# Nanobody design against bacterial elongation factor Tu

The target is bacterial elongation factor Tu, possibly a single domain of it: MLRGTKREEVERGQVLAKPGSITPHTHFTGEVYVLSKEEGGRHTPFFNNYRPQFYFRTTDVTGAIELPKDKEMVMPGDNVTITVKLIAPIAMEEGLRFAIREGGRTVGAGVVSKIIE

The starting nanobody, numbered sequentially rather than by an antibody scheme: QVQLQESGGGLVMTGGSLRLSCAVSGRTSTLRTYAWFRQAPGKEREFVSGMLTLTDKTYSADSVKDRFTISRDKTKNTVYLQMNSLKPEDTAVYYCAAAKKTLSGKIKEPKQFDYWGQGTQVTVSS

Predicted structure:
Amino acid sequence: MLRGTKREEVERGQVLAKPGSITPHTHFTGEVYVLSKEEGGRHTPFFNNYRPQFYFRTTDVTGAIELPKDKEMVMPGDNVTITVKLIAPIAMEEGLRFAIREGGRTVGAGVVSKIIE
Amino acid sequence: QVQLQESGGGLVMTGGSLRLSCAVSGRTSTLRTYAWFRQAPGKEREFVSGMLTLTDKTYSADSVKDRFTISRDKTKNTVYLQMNSLKPEDTAVYYCAAAKKTLSGKIKEPKQFDYWGQGTQVTVSS
């Protein structure tokens, strides 16, 4: 079977764009809990421009973390608000939960608090 | 801000079951930890069970871990405590609490919680 019936898929895509629906984004703030070492998280702090994987639903996407200006590092066990720039867009809305991962290992958990772009 | 309202308490026979509910209203999206505490006459408030909203991990005091289960319905903004195999020593006022931070290792400390309900009485009789 050929992929995609051209007309119906195009019309569905256009009609499915609803106010308040989840749309793709690359730039957001997240409120994050960084797992402690005892919880299986990192053994060391991380710094500005840390580039872990962000796990949304079933997909990992690399993103760069920008820390608040007055914060030099984030320790395992910290609660922190971060700004994230993903390398590829992900469908998201405020309140969407995500994991932060290094090589498939969860090192943090968070929620999208504000979408920037 | 945030309001917590417990319900479902009452009188129950030893061996019976109750389900407590905690209706959470206000700015609920900022909450990271929910917990149930209880206080019996003449005793200090003690941790019963708790959960983290970002990881869904749960914690329970050893005395209740096989009998009580914390859960929540995110759609209804309600936290539950299912209490099975009740004993007279479970008699207490049960309080729902919430915190804006993920507490994990400090989840058993009442002073870490930002919001408290008014409490609901559970009485277990022979």

All structures and binding outcomes here come from computer predictions, not from measurements.

## Round 1: glutamate in place of Thr102

What does a negative charge do at this position in the binder's CDR3 loop? Predicted affinity decreases relative to the starting design, which remains the current lead. Neither design is placed reliably on the target, so contacts cannot explain the difference.

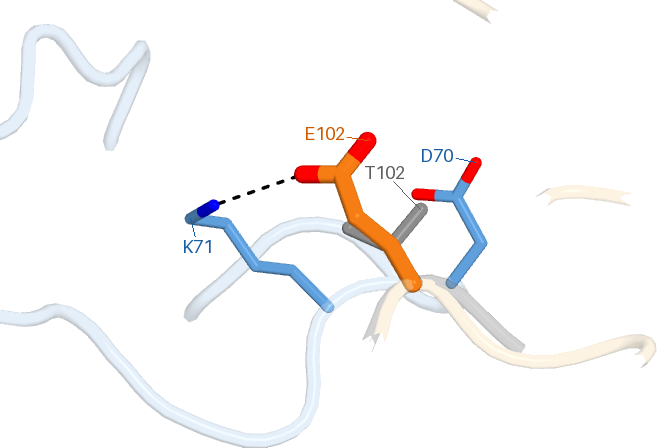
Glutamate in place of Thr102 near target Asp70 and Lys71, with the old binder laid onto the new pose (old side chain gray, new one orange, target residues blue). Each close-up shows one of several predicted models, with close polar atoms joined by dashes; the text follows the consensus of the predictions, so the two can differ.

## Round 2: glutamate in place of Asp56, isoleucine in place of Thr102

How does the binder fare with a longer acid in CDR2 and a nonpolar side chain in CDR3? The pair lowers predicted affinity and is discarded. The binding position is still uncertain, and the two effects cannot be separated.

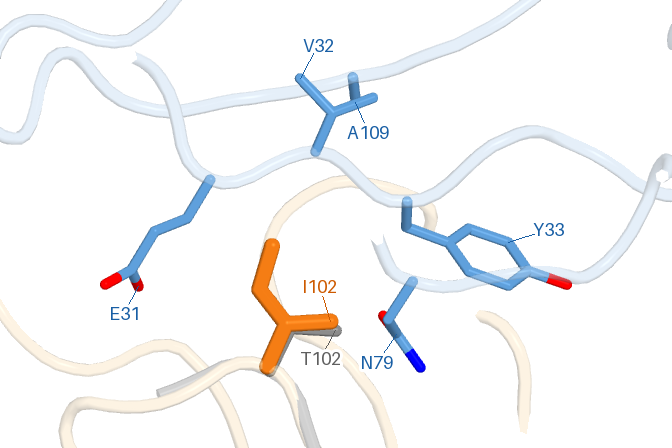
Isoleucine in place of Thr102 near target Val32, Tyr33 and Asn79, with the old binder laid onto the new pose.

## Round 3: tyrosine in place of both Asp56 and Ser104

What happens with aromatic rings in CDR2 and CDR3? Predicted affinity decreases, and the starting design stays. Tyrosine offers a broad surface and a hydrogen-bonding tip, but there is no dependable model of what either ring touches.

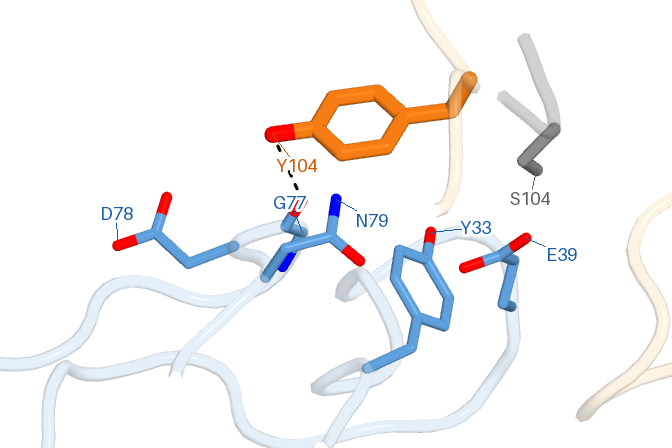
Tyrosine in place of Ser104, with target Tyr33, Glu39 and Asn79.

## Round 4: phenylalanine in place of Leu54

Does a larger hydrophobic side chain suit this CDR2 position? Predicted affinity falls, so leucine is retained. With the pose unresolved before and after, the cause is unknown.

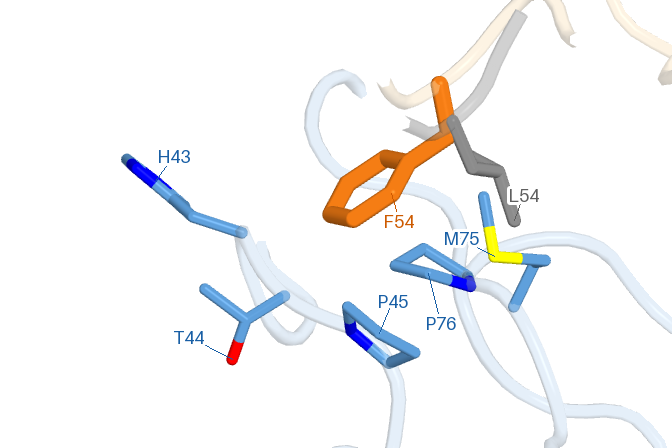
Phenylalanine in place of Leu54 near target His43, Pro45 and Met75, with the old binder laid onto the new pose.

## Round 5: methionine in place of Leu52, lysine in place of Gly105

What comes of a more flexible side chain in CDR2 and a positive charge in CDR3? Predicted affinity increases, and this design becomes the current lead.

Contacts can now be read from the model. The binder's Met52 grazes target Glu39, while its Lys105 forms a salt bridge with target Glu38. Pairing opposite charges may help settle the binder, although neither replacement is tested alone.

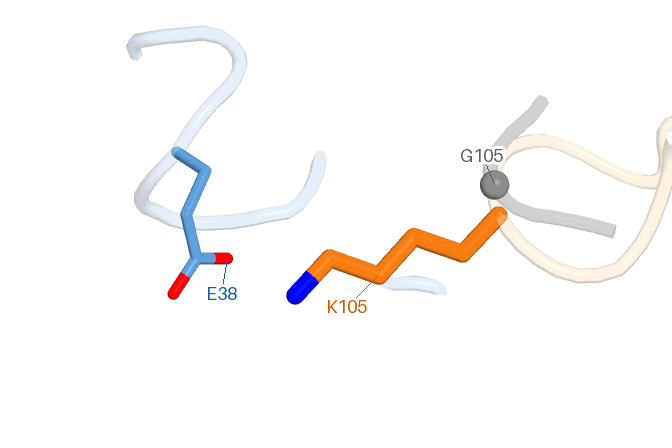
Lysine in place of Gly105, with target Glu38.

## Round 6: isoleucine in place of Thr55, arginine in place of Gln112

How do a nonpolar residue in CDR2 and another positive charge in CDR3 affect the current lead? They bring a large increase in predicted affinity, and both are carried forward.

The binder's Thr55 only brushed target Arg97 and Ala109, whereas Ile55 rests against target Tyr33, whose ring suits a hydrocarbon partner. Binder position 112 has no consistent contact before or after. That makes the new packing a plausible explanation, though an indirect effect of arginine remains possible. The gain comes despite binder Leu54 leaving target Val111 and binder Asp56 losing its salt bridge to target Arg97.

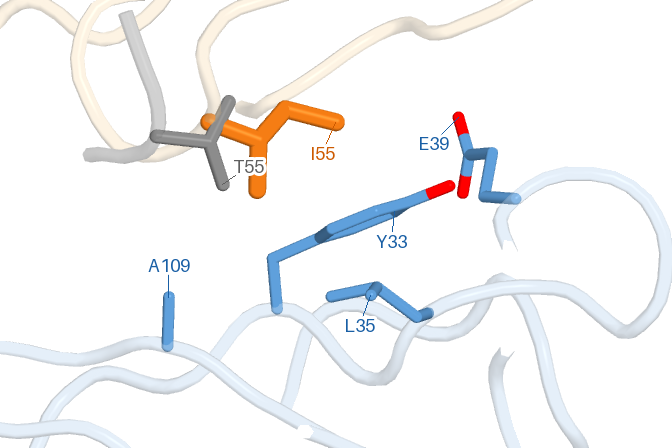
Isoleucine in place of Thr55, with target Tyr33, Leu35, Glu39 and Ala109.

## Round 7: aspartate in place of Arg32, glycine in place of Lys57

What follows from reversing a charge in CDR1 and removing one in CDR2? Predicted affinity decreases sharply, and both replacements are dropped.

In the current lead, Arg32 forms a salt bridge with target Glu31, and Lys57 lies just within reach of target Glu39. The variant has no reliable pose. Aspartate could repel Glu31, and glycine removes a positive charge near Glu39 while loosening the backbone, so either could be responsible.

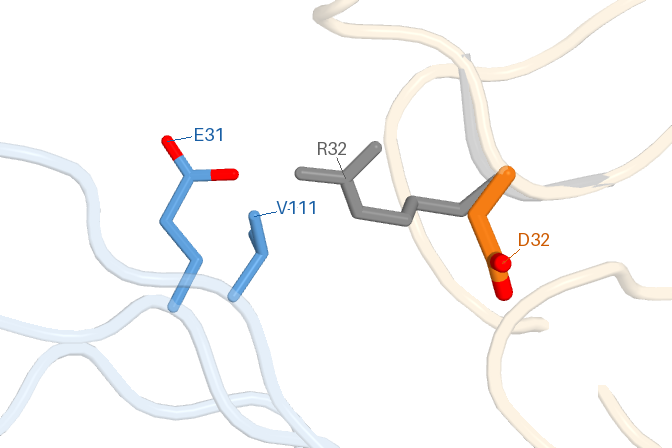
Aspartate in place of Arg32 near target Glu31 and Val111, with the variant laid onto the earlier design's pose.

## Round 8: isoleucine in place of Arg32

What if the same CDR1 position becomes nonpolar? Predicted affinity increases, making this the current lead.

The salt bridge to target Glu31 gives way to hydrophobic contact with target Val111, and the binder shifts. Its Ser29 now hydrogen-bonds to the backbone of target Glu94, its Thr30 lies against that same residue, and its Met52 meets target Tyr33. In CDR3, Lys101 loses its packing with target Asn79, Thr102 its backbone hydrogen bond to Asn79, and Ser104 its hydrogen bond to target Tyr33. The salt bridge is dispensable in this model, and the gain may reflect the whole rearrangement.

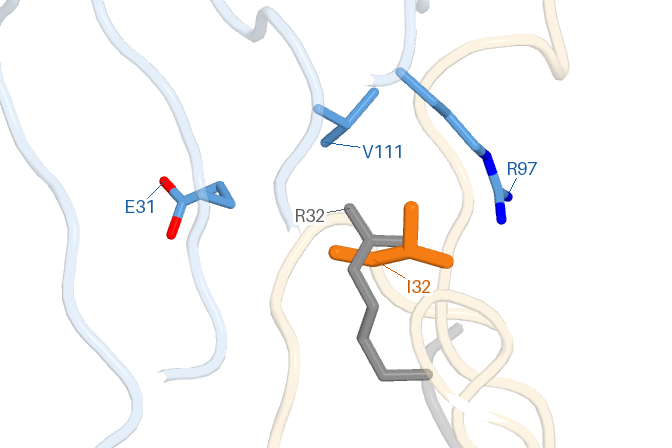
Isoleucine in place of Arg32, with target Glu31, Arg97 and Val111.

## Round 9: isoleucine in place of both Leu54 and Ser104

Do CDR2 and CDR3 each accept an isoleucine? Predicted affinity drops steeply, so the current lead stands.

Like leucine, the binder's Ile54 lies against target Arg97, Ala109 and Gly110. Ile104 contacts target Tyr33 but cannot make serine's side-chain hydrogen bond to target Asn79. That loss, or the altered branching at position 54, may outweigh gains elsewhere, which include a salt bridge from binder Lys101 to target Glu31.

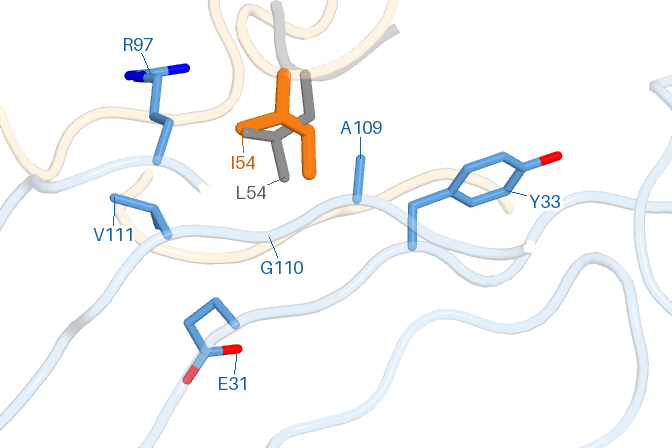
Isoleucine in place of Leu54, with target Arg97, Ala109 and Gly110.

## Round 10: threonine in place of Ser104

What does a single extra methyl group do here in CDR3? It decreases predicted affinity, and serine stays.

The binder's Thr104 keeps the hydrogen bond to target Asn79 and adds contact with target Tyr33, so the contacts do not explain the decline. Tyrosine and isoleucine here also belong to designs that lose ground, which suggests that the position prefers a small side chain.

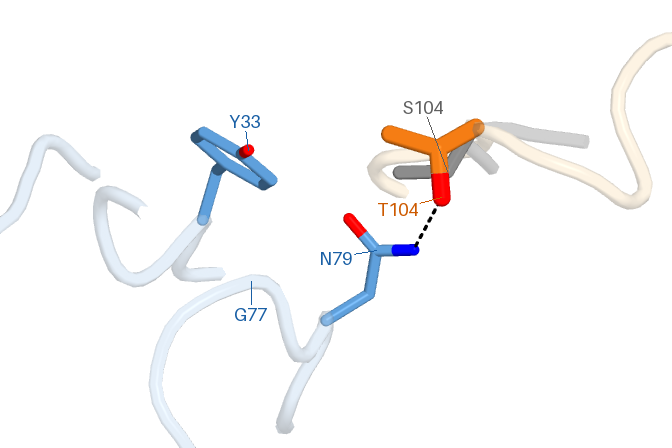
Threonine in place of Ser104, with target Tyr33, Gly77 and Asn79.

## Round 11: arginine in place of Ile55, serine in place of Leu103

How do more polar residues fare at these CDR2 and CDR3 positions? The result is a large decrease in predicted affinity, and neither is kept.

The binder's Arg55 preserves contact with target Tyr33, adds a hydrogen bond to it and forms a salt bridge with target Glu39. However, binder Lys57 loses its own bridge to Glu39, and binder Met52 leaves Tyr33. Arginine may simply displace useful neighbors. Ser103, like the leucine before it, only skims target Asn79, but could still contribute to the loss.

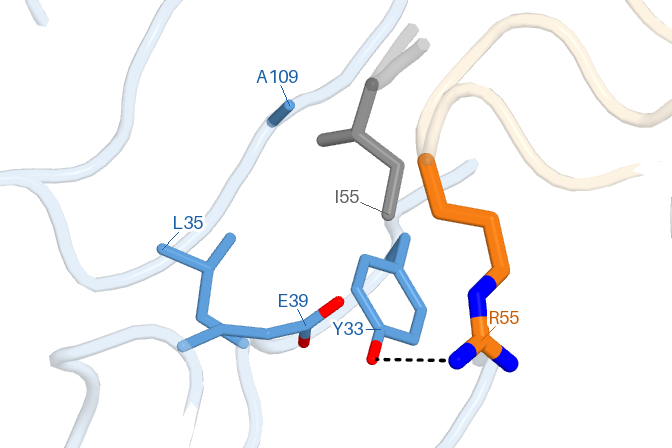
Arginine in place of Ile55, with target Tyr33, Leu35 and Glu39.

## Round 12: tyrosine in place of Leu54, proline in place of Leu103

What is the effect of an aromatic ring in CDR2 and a rigid residue in CDR3? Predicted affinity decreases greatly, leaving the current lead unchanged.

The variant can no longer be positioned with confidence. Tyrosine may fit poorly where binder Leu54 meets target Arg97, Ala109 and Gly110. Alternatively, proline may distort CDR3, even though binder Leu103 hardly reaches target Asn79.

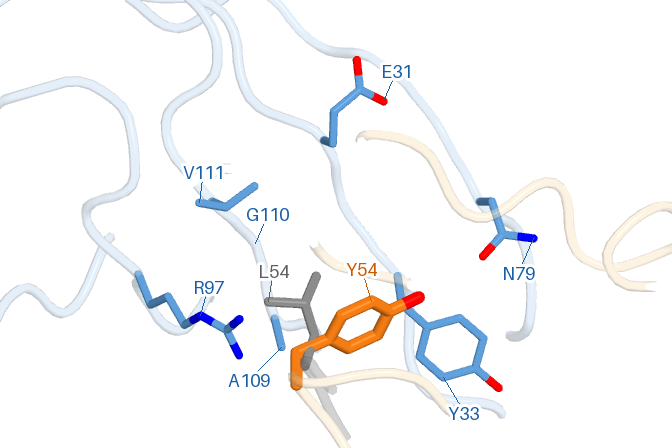
Tyrosine in place of Leu54 near target Arg97, Ala109 and Gly110, with the variant laid onto the earlier design's pose.

## Round 13: leucine in place of Thr30, phenylalanine in place of Ile55

How does extra hydrophobic bulk in CDR1 and CDR2 play out? Predicted affinity falls a long way, and the pair is set aside.

The binder's Leu30 keeps threonine's contact with target Glu94 and also reaches target Gly95. Phe55 leaves target Tyr33 for target Leu35 and Ala109. Hydrogen bonds change too: binder Ser29 loses its bond to the Glu94 backbone, and binder Thr53 its backbone bond to target Arg97, while binder Ser29 and Leu31 gain backbone bonds to Arg97. The added bulk may push the loops into a less favorable arrangement.

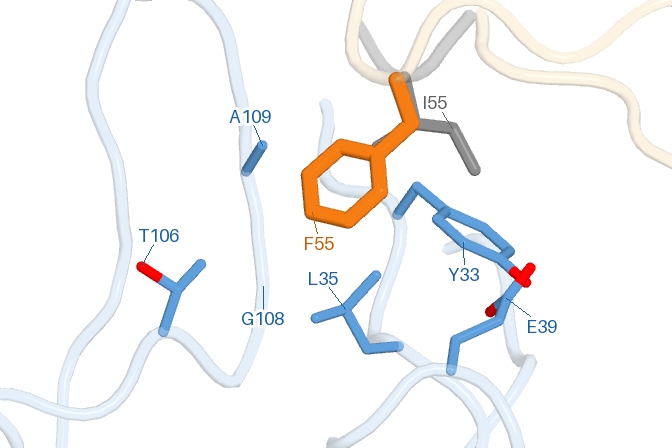
Phenylalanine in place of Ile55, with target Tyr33, Leu35 and Ala109.

## Round 14: leucine in place of Ser29, glutamate in place of Leu103

What happens when CDR1 gives up a hydroxyl and CDR3 takes on an acid? Predicted affinity decreases, so neither replacement goes forward.

Binder position 29 trades its hydrogen bond to the target's Glu94 backbone for contact with target Gly95. Glu103, like leucine, only brushes target Asn79, but its neighbors rearrange. Binder Thr102 loses its hydrogen bond to Asn79 and its contact with target Tyr33, and binder Ser104 now bonds to Asn79 through its backbone instead. Disturbance in either loop could account for the result.

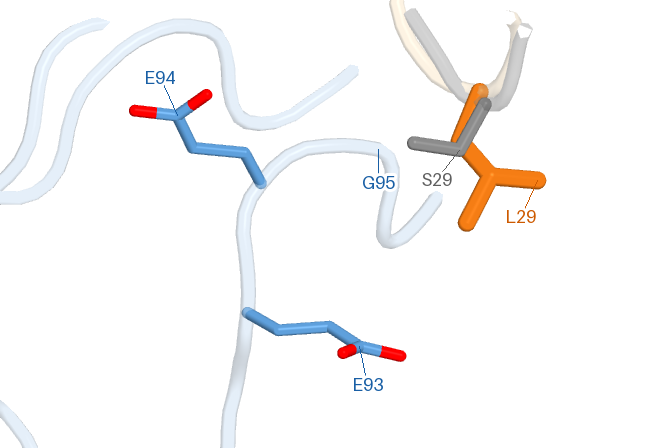
Leucine in place of Ser29, with target Glu93, Glu94 and Gly95.

## Round 15: valine in place of Ile55, serine in place of Thr102

What does trimming one carbon from each of these CDR2 and CDR3 residues do? Predicted affinity increases, and the design becomes the current lead.

The binder's Val55 still rests against target Tyr33. Ser102 gives up threonine's contact with that ring but keeps both packing and a hydrogen bond with target Asn79. Binder Leu54 also reaches target Val32, and binder Lys101 forms a salt bridge with target Glu31. The smaller residues may ease crowding around Tyr33, though their individual contributions are unknown.

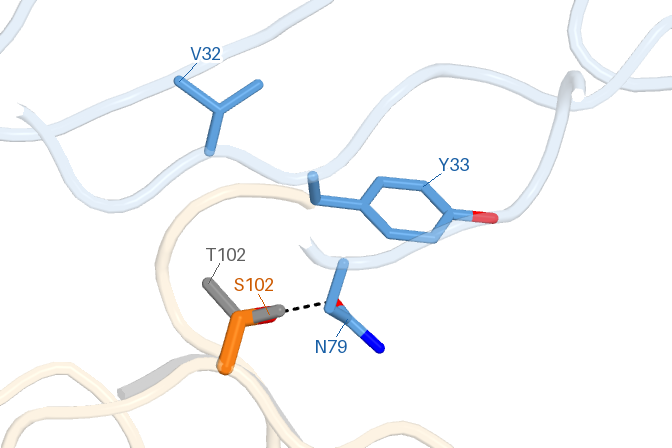
Serine in place of Thr102, with target Val32, Tyr33 and Asn79.

## Round 16: glycine in place of Ser29

What if this CDR1 side chain is removed altogether? Predicted affinity is essentially unchanged, and the current lead keeps its serine.

Gly29 loses the hydrogen bond to the target's Glu94 backbone and makes only faint contact with target Gly95 and Val111. That bond therefore seems to contribute little, so its loss alone is unlikely to explain round 14.

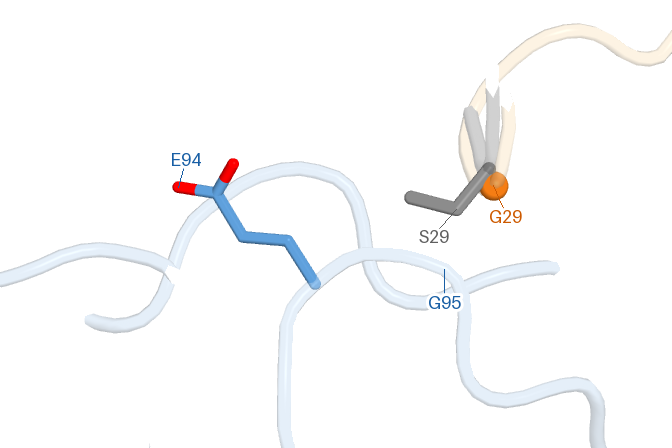
Glycine in place of Ser29, with target Glu94 and Gly95.

## The final design

The best design overall comes from round 15: QVQLQESGGGLVMTGGSLRLSCAVSGRTSTLITYAWFRQAPGKEREFVSGMMTLVDKTYSADSVKDRFTISRDKTKNTVYLQMNSLKPEDTAVYYCAAAKKSLSKKIKEPKRFDYWGQGTQVTVSS

It differs from the start at Ile32, Met52, Val55, Ser102, Lys105 and Arg112. Its predicted affinity is far higher, and its interface is modelled with confidence.

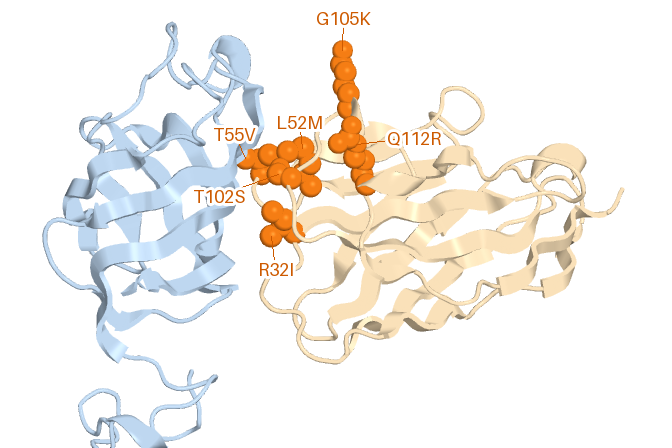
The whole final complex, with the target pale blue, the binder pale orange and side chains that differ from the start as orange spheres.

## What this target wants from a binder

The predictions favor modestly sized nonpolar side chains against the target's strands. In the binder, Ile32 meets target Val111, Met52 and Val55 meet target Tyr33, and Leu54 covers target Val32, Arg97, Ala109 and Gly110. No design that replaces Leu54 improves predicted affinity.

Small polar residues suit the hydrogen-bonding sites, with binder Ser102 and Ser104 at target Asn79 and binder Thr53 at target Arg97. Positive side chains answer the target's acids: binder Lys57 pairs with Glu39 and bonds to Tyr33, while binder Lys101 pairs with Glu31 and bonds to Thr81. Binder Ser29 and Thr30 touch the target's Glu94 loop, although glycine does about as well at 29. The early salt bridge from binder Lys105 does not persist in the final model.

The predictions argue against aromatic rings at binder position 54 and anything larger than serine at 104. Less certainly, because these come in pairs of replacements, they disfavor bulky residues at 55, an acid at 32 and changes to Leu103. An added contact is no guarantee of higher predicted affinity, especially when it displaces a neighbor.